# Reshaping a minibinder against SETMAR

The target was the histone-lysine N-methyltransferase SETMAR from Plakobranchus ocellatus.

Target sequence: MAPPIAVGSKLEIRADVRFLFAKGTKCSVIYREIVENYGEHAMSMTQVYQWCSWFKDGRTSLQDEPRSGRPNTANDDWNTARVDELFKVDRKVKLKDISLKLDITKTNVYEIVHDKIGCQ

Starting minibinder: PPLPSKEEARRRLERRYGEVFAMHVEDYRDMKGDEREQERYLRNMARDMADAMEMSPGDLFRILKEIAND

Co-folded model of the target and the binder:
């Protein structure tokens, strides 16, 4: 059995997921392709599906969310809509869960809830 | 510790994973007619989610199967 590609950076793997998603490839097929090319430990099945979901919702960035200081006008609007949607689904949702689901800091979630949703 | 009910587990999965969980269920259902592939798929899904759900992969597999076949 030929070995998979020995090394793929985190960004390279995410770019491949984005490319395959943009072509309309099913998430289960995308996962299979990633495993075949990078190995089983490159990206979990749930991680592939999570990135597919983010791309479906309009995310373009392949980077992990920054901890601070980023201009975030477009990203902030996207995150605000997602936070609001999560509260509609489950009014008892915890900020920790939102933070993990959206891959943003708890501080950013708190700011969205307090400043964006609570003011409006 | 006692295992959660099907309803409680479904609520936790939906809260934790949201649309990702729905996407998984849809893909599982698209495999209808290939029971071996469906079982392998759910076992992989359970393995990925077990730590976050604070359950063994085996227990989570059984619950996921009940939920996905609803």
């Amino acid at each position: 059995m030929a070995p998979p590609i020995a090394v793929g950076s985190k960004l390279e793997i995410r770019a491949d997921v984005r490319f395959l998603f943009a072509k309309g490839t099913k998430c289960s097929v995308i996962y299979r392709e990633i495993v075949e090319n990078y190995g089983e430990h490159a990206m979990s099945m749930t991680q592939v599906y999570q990135w597919c979901s983010w791309f479906k919702d309009g995310r373009t960035s392949l980077q992990d969310e920054p901890r601070s200081g980023r201009p975030n006008t477009a990203n902030d609007d996207w995150n605000t809509a997602r936070v609001d949607e999560l509260f509609k689904v489950d009014r008892k949702v915890k900020l920790k869960d939102i933070s993990l689901k959206l891959d943003i800091t708890k501080t950013n979630v708190y700011e969205i809830v307090h400043d964006k949703i609570g003011c409006q | 510790p006692p295992l959660p009910s099907k309803e409680e587990a479904r609520r936790r999965l939906e809260r934790r994973y949201g649309e990702v969980f729905a996407m998984h269920v849809e893909d599982y259902r698209d495999m209808k007619g290939d029971e071996r592939e469906q079982e392998r798929y759910l076992r992989n899904m359970a393995r990925d989610m077990a730590d976050a759900m604070e359950m063994s992969p085996g227990d989570l597999f059984r619950i996921l199967k009940e939920i996905a076949n609803d």

All structures and binding outcomes here were computed predictions, not measurements.

## The face of binder helix 2

The first candidate carried E19R/S56M/E66A. Binder Glu19, in helix 2, formed a salt bridge with target Lys56 but lay near the like-charged target Asp57. Binder Ser56, in a loop, and Glu66, in helix 4, had no lasting contact with the target.

With these substitutions, predicted binding got better, and all three were carried forward. Arg19 formed a salt bridge with target Asp57 and hydrogen-bonded to target Ser53. Turning repulsion into attraction may have helped, although no substitution was tested alone.

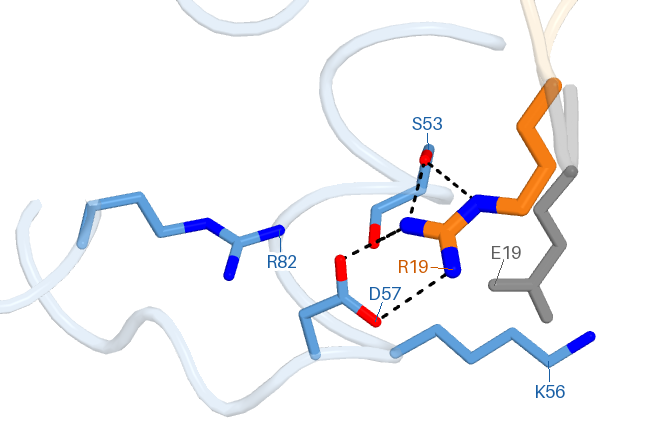
E19R beside target Ser53, Lys56 and Asp57, with the old side chain gray, the new one orange and target residues blue. These views use one predicted model apiece and draw its polar contacts as dashes; the text goes by what most predictions agree on, which may be fewer bonds.

D27W replaced a helix 2 aspartate that lay against target Ser28 and Tyr49, hydrogen-bonding to the serine's backbone and to the tyrosine. The predicted outcome was a large loss of affinity relative to the best design so far. No reliable complex emerged, plausibly because the bulky indole could neither fit there nor accept those hydrogen bonds.

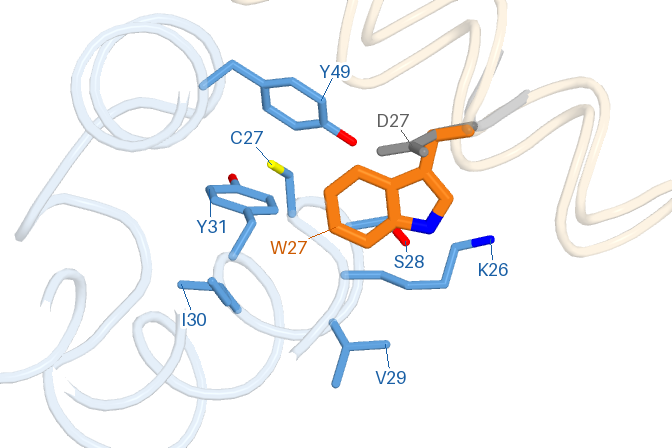
D27W laid onto the earlier design's pose, near target Lys26, Ser28 and Tyr49.

D27T put threonine at the same spot beside target Ser28 and Tyr49. The best design so far remained the better predicted binder. Thr27 kept a hydrogen bond to Tyr49 but lost Ser28, suggesting that aspartate's carboxylate linked these target residues in a way a hydroxyl could not.

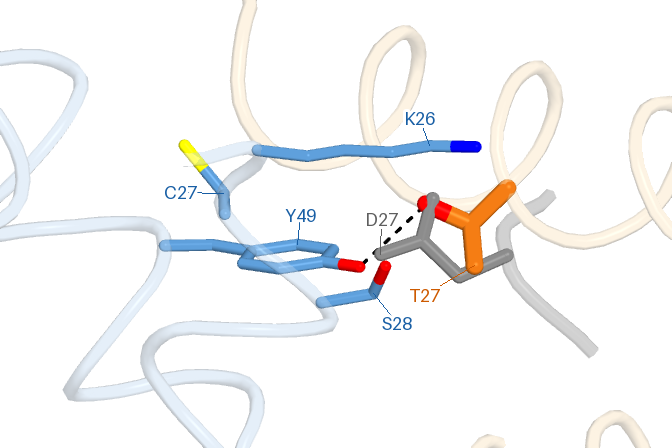
D27T with target Ser28 and Tyr49.

## Around target Met45, Thr46 and Ser53

D48K reversed the charge of a helix 3 aspartate that hydrogen-bonded to the backbone of target Met45 and Thr46 and to the Thr46 side chain. Introduced into the best design so far, it produced a large loss in predicted binding, and the binder could not be placed reliably. These target residues began a helix, where exposed backbone NH groups typically welcome a carboxylate. Lysine's positive amine probably made a poor partner.

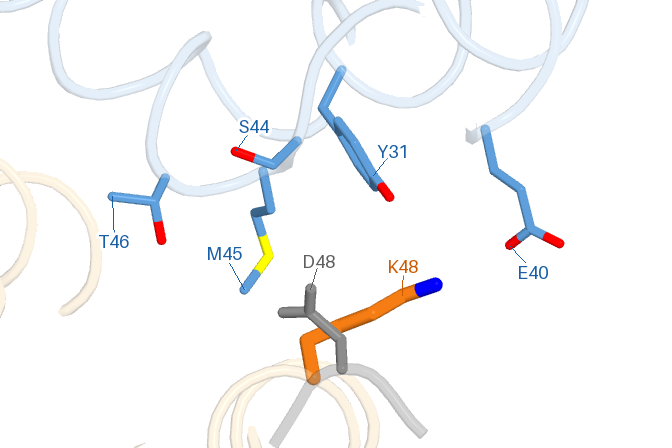
D48K with target Ser44, Met45 and Thr46.

V20Q changed a helix 2 valine nestled against target Tyr49 and Gln50. Here, modelled binding got much worse. Gln20 still touched both and also reached target Thr46, so the contacts did not explain the drop. Partly burying an amide without a hydrogen-bond partner was one possible cost.

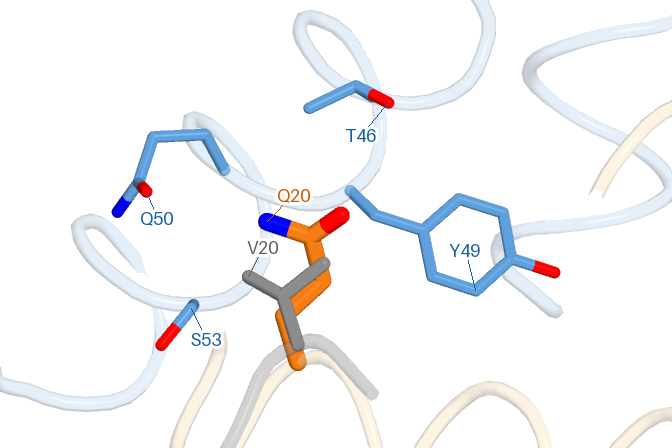
V20Q with target Thr46, Tyr49 and Gln50.

R19S shortened the binder arginine that engaged target Ser53 and Asp57. The prediction was essentially unchanged affinity, and Arg19 stayed. Ser19 hydrogen-bonded to Ser53 but lacked the salt bridge. Elsewhere, binder Met45 met target Met45, while binder Glu37 lost a salt bridge to target Arg32. The bridge to Asp57 thus seemed dispensable, and any earlier benefit at this position may have come from removing glutamate or reaching Ser53.

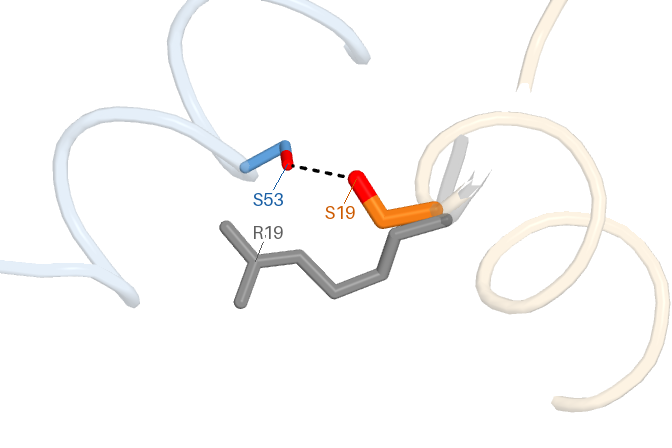
R19S beside target Ser53, with the old binder laid onto the new pose.

N44L replaced a helix 3 asparagine that only grazed target Tyr31 and Met45. This candidate was predicted to outperform the best design so far by a wide margin, and Leu44 was carried forward. The leucine settled against target Met45, as did binder Met45. A nonpolar side chain with a strong helical preference probably covered the target methionine better than a polar amide had.

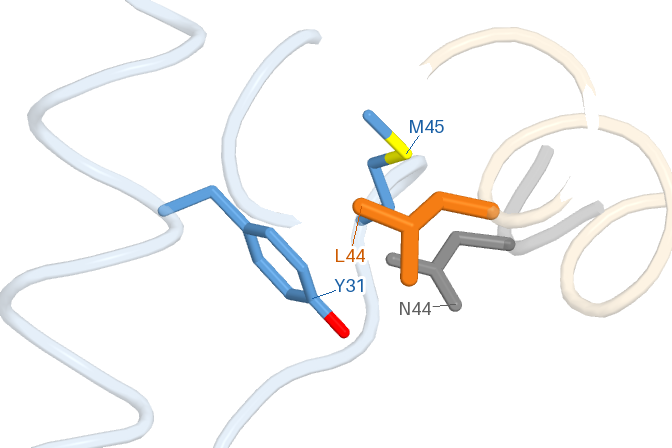
N44L with target Tyr31 and Met45.

## Across the binder's helices

E26Q/D30L/D48F removed three acidic side chains. In helix 2, Glu26 had no regular target partner and Asp30 formed a salt bridge with target Lys56's fellow lysine, Lys26, while Asp48 held target Met45 and Thr46. Together the substitutions produced a large loss in computed binding and left no dependable pose. Phenylalanine could not reproduce the Asp48 hydrogen bonds, a likely cause that could not be separated from the other changes.

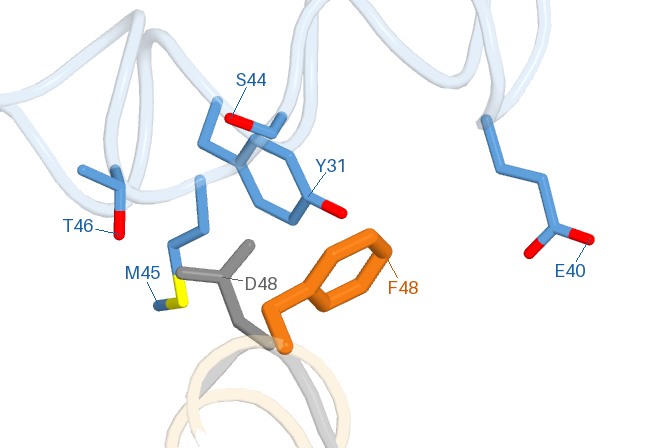
D48F laid onto the earlier design's pose, near target Ser44, Met45 and Thr46.

D30Q/R47K/D48L again altered the partners of target Lys26, Met45 and Thr46, along with helix 3 Arg47, which brushed target Glu40. With this combination, predicted binding got much worse, and no trustworthy complex was found. Leucine resembled aspartate in shape but could not accept hydrogen bonds, which may have mattered alongside the charge lost at binder position 30.

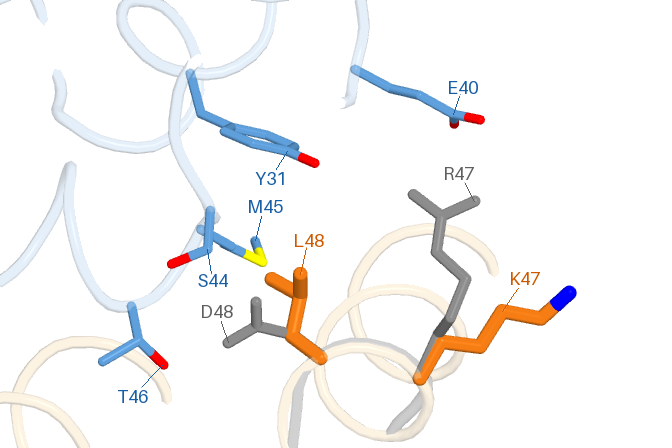
D48L and R47K laid onto the earlier design's pose, near target Glu40, Met45 and Thr46.

R47V changed only the arginine that skimmed target Glu40. The predicted outcome was a loss of affinity. Val47 had no persistent target contact, but losing so faint a touch hardly explained the result. Valine, branched close to the backbone, may have made binder helix 3 less stable.

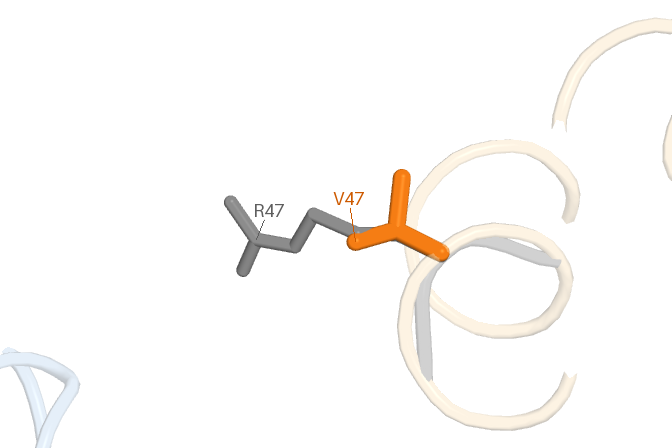
R47V, with the old binder laid onto the new pose and no target residue close enough to draw.

R19D/R47K/D48N altered the binder residues facing target Ser53 and Asp57, Glu40, and Met45 and Thr46, respectively. The best design so far remained much the better predicted binder, and the candidate's placement was uncertain. Asp19 may have restored repulsion with target Asp57, while Asn48 offered the target backbone only a neutral amide. Neither effect was isolated.

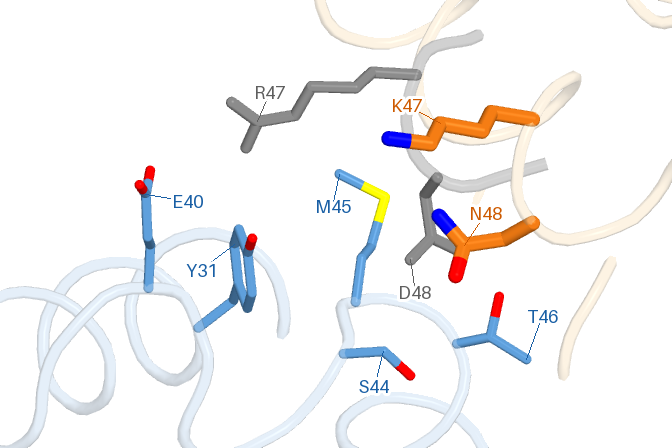
D48N and R47K with target Glu40, Met45 and Thr46.

Y17L/M23A/R47K combined the lysine near target Glu40 with substitutions at helix 1 Tyr17, which leaned on target Thr46, and helix 2 Met23, which lay across target Tyr49, Cys52 and Ser53. The set produced a large loss in modelled binding, with no convincing arrangement of the two proteins. Shrinking both side chains plausibly left gaps, though each substitution's share was unknown.

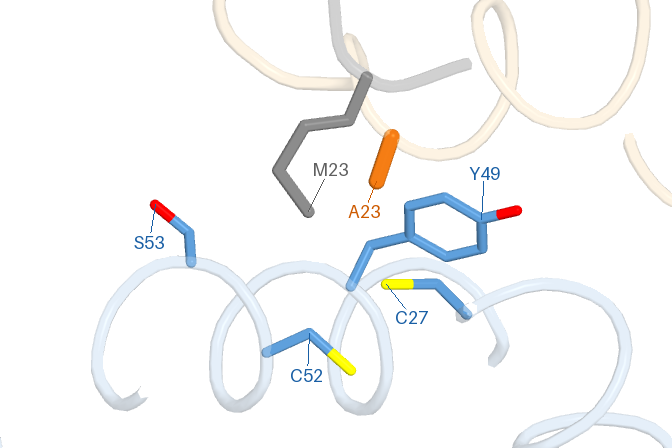
M23A laid onto the earlier design's pose, near target Tyr49, Cys52 and Ser53.

D30N/Y41I/D48S replaced the aspartates facing target Lys26, Met45 and Thr46, plus helix 3 Tyr41, which touched target Ser28 and Met45 and hydrogen-bonded to target Tyr49. Predicted binding got much worse here, and no reliable pose emerged. Lost charges and lost aromatic packing could both have contributed. Like every earlier candidate lacking Asp48, this one had no carboxylate there to cap the target helix.

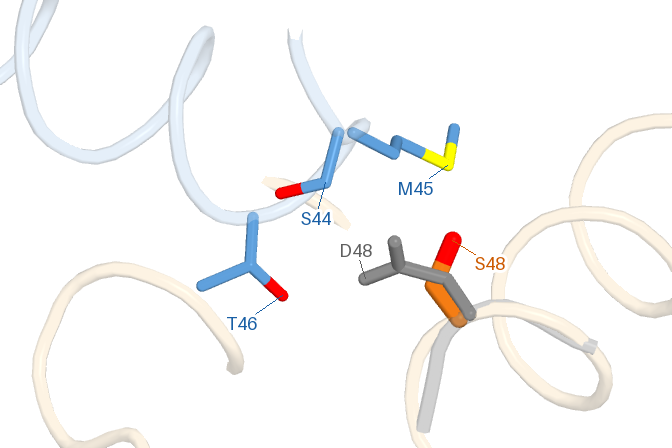
D48S laid onto the earlier design's pose, near target Ser44, Met45 and Thr46.

## Around target Tyr49

Y41F removed just the hydroxyl through which binder Tyr41 hydrogen-bonded to target Tyr49. The predicted outcome was a gain of affinity, and Phe41 was carried forward. Its ring still rested on target Ser28 and Met45 and now also on Tyr49, although binder Met45 lost touch with target Met45. The hydrogen bond may not have repaid the cost of taking the hydroxyl out of water.

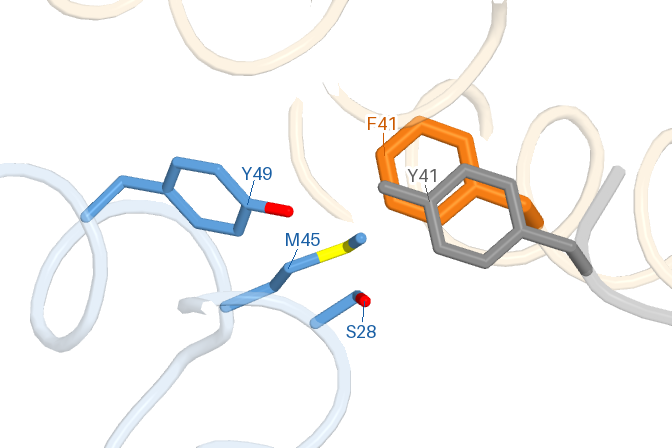
Y41F with target Ser28, Met45 and Tyr49.

F41A took that ring away from target Ser28, Met45 and Tyr49. The best design so far was predicted to bind far better than this candidate. Ala41 scarcely reached target Met45, and the binder shifted: Leu44 met target Tyr31, and the packing of Asp48 moved from target Met45 to Thr46. Together with Y41F, this suggested that nonpolar bulk was what counted here.

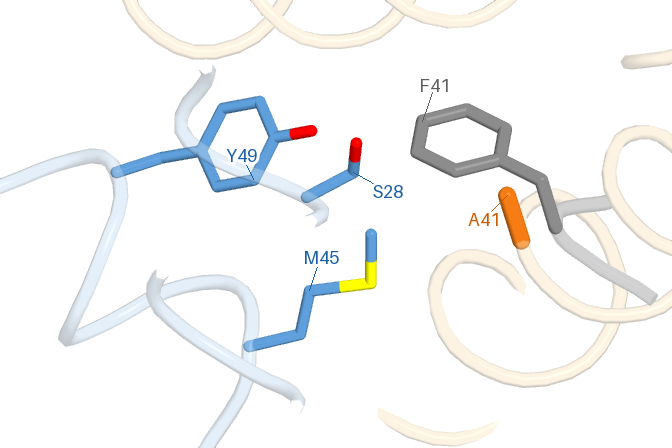
F41A with target Ser28, Met45 and Tyr49.

M23R put a charge where binder Met23 covered target Tyr49, Cys52 and Ser53. Introduced into the best design so far, it produced a loss in predicted binding. Arg23 kept its packing only on Tyr49 and approached the positive target Lys56. Binder Arg19 also lost its hydrogen bonds to Ser53, and binder His24 parted from target Met45. Poorer packing and repulsion were likely causes.

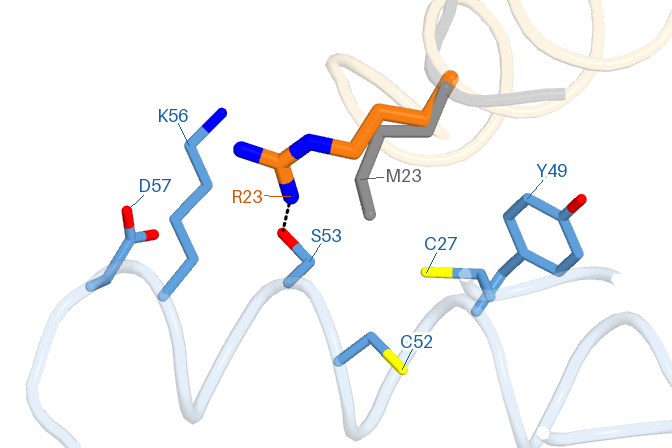
M23R with target Tyr49, Cys52, Ser53 and Lys56.

## The rim near target Ser28 and Glu40

M31T changed a helix 2 methionine in glancing contact with target Ser28. With threonine there, computed binding got worse. Thr31 held no stable target contact, binder Phe41 lost target Ser28, and binder His24 and Asp48 moved their packing from target Met45 to Thr46, though binder Met45 regained target Met45. The effect seemed indirect, perhaps reflecting threonine's weaker preference for helices.

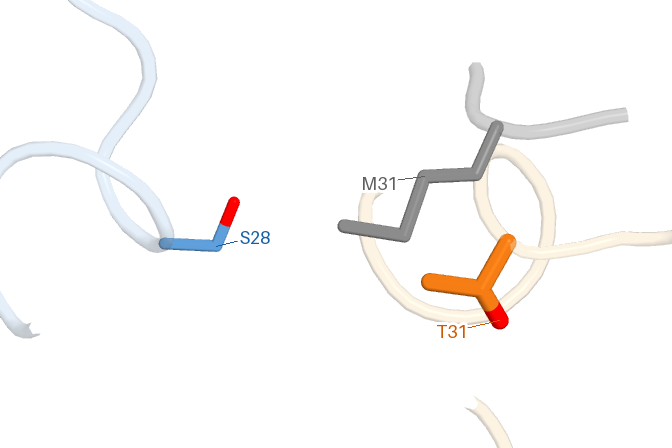
M31T with target Ser28.

R47E reversed the charge of binder Arg47, then lightly touching target Tyr31 and Glu40. The predicted outcome was about the same affinity, so arginine stayed. The pose shifted, and Glu47 found no consistent target partner. Positive charge seemed unnecessary here, and since glutamate suits helices better than valine does, the result fitted a structural explanation for R47V.

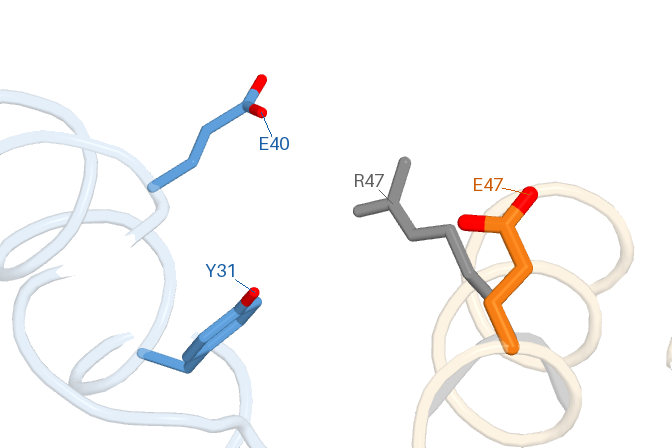
R47E with target Tyr31 and Glu40.

## The whole interface

The best design overall carried E19R/Y41F/N44L/S56M/E66A. It was predicted to bind far better than the starting design, with a confidently modelled interface.

Final sequence: PPLPSKEEARRRLERRYGRVFAMHVEDYRDMKGDEREQERFLRLMARDMADAMEMMPGDLFRILKAIAND

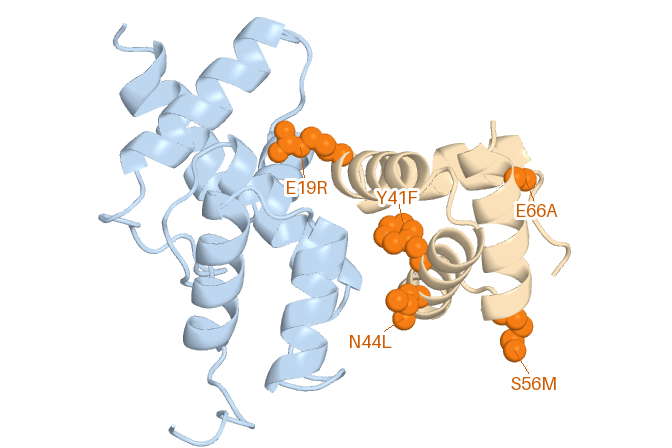
The final complex, with the target pale blue, the binder pale orange and side chains that differ from the start as orange spheres.

The predictions favored nonpolar cover for target Met45 and Tyr49: valine at binder position 20, methionine at 23, phenylalanine at 41 and leucine at 44. They also favored binder Asp27 to link target Ser28 and Tyr49, and binder Asp48 to meet the backbone of target Met45 and Thr46. Binder position 19 accepted arginine or serine, both hydrogen-bonding to target Ser53. Binder Tyr17, His24 and Asp30 made contacts too, but none was changed alone.

The predictions argued against replacing binder Asp27 or Asp48, placing glutamine at 20 or arginine at 23, or stripping the ring from 41. Even at the rim, they favored long, helix-friendly side chains: methionine over threonine at binder position 31, and arginine or glutamate over valine at 47.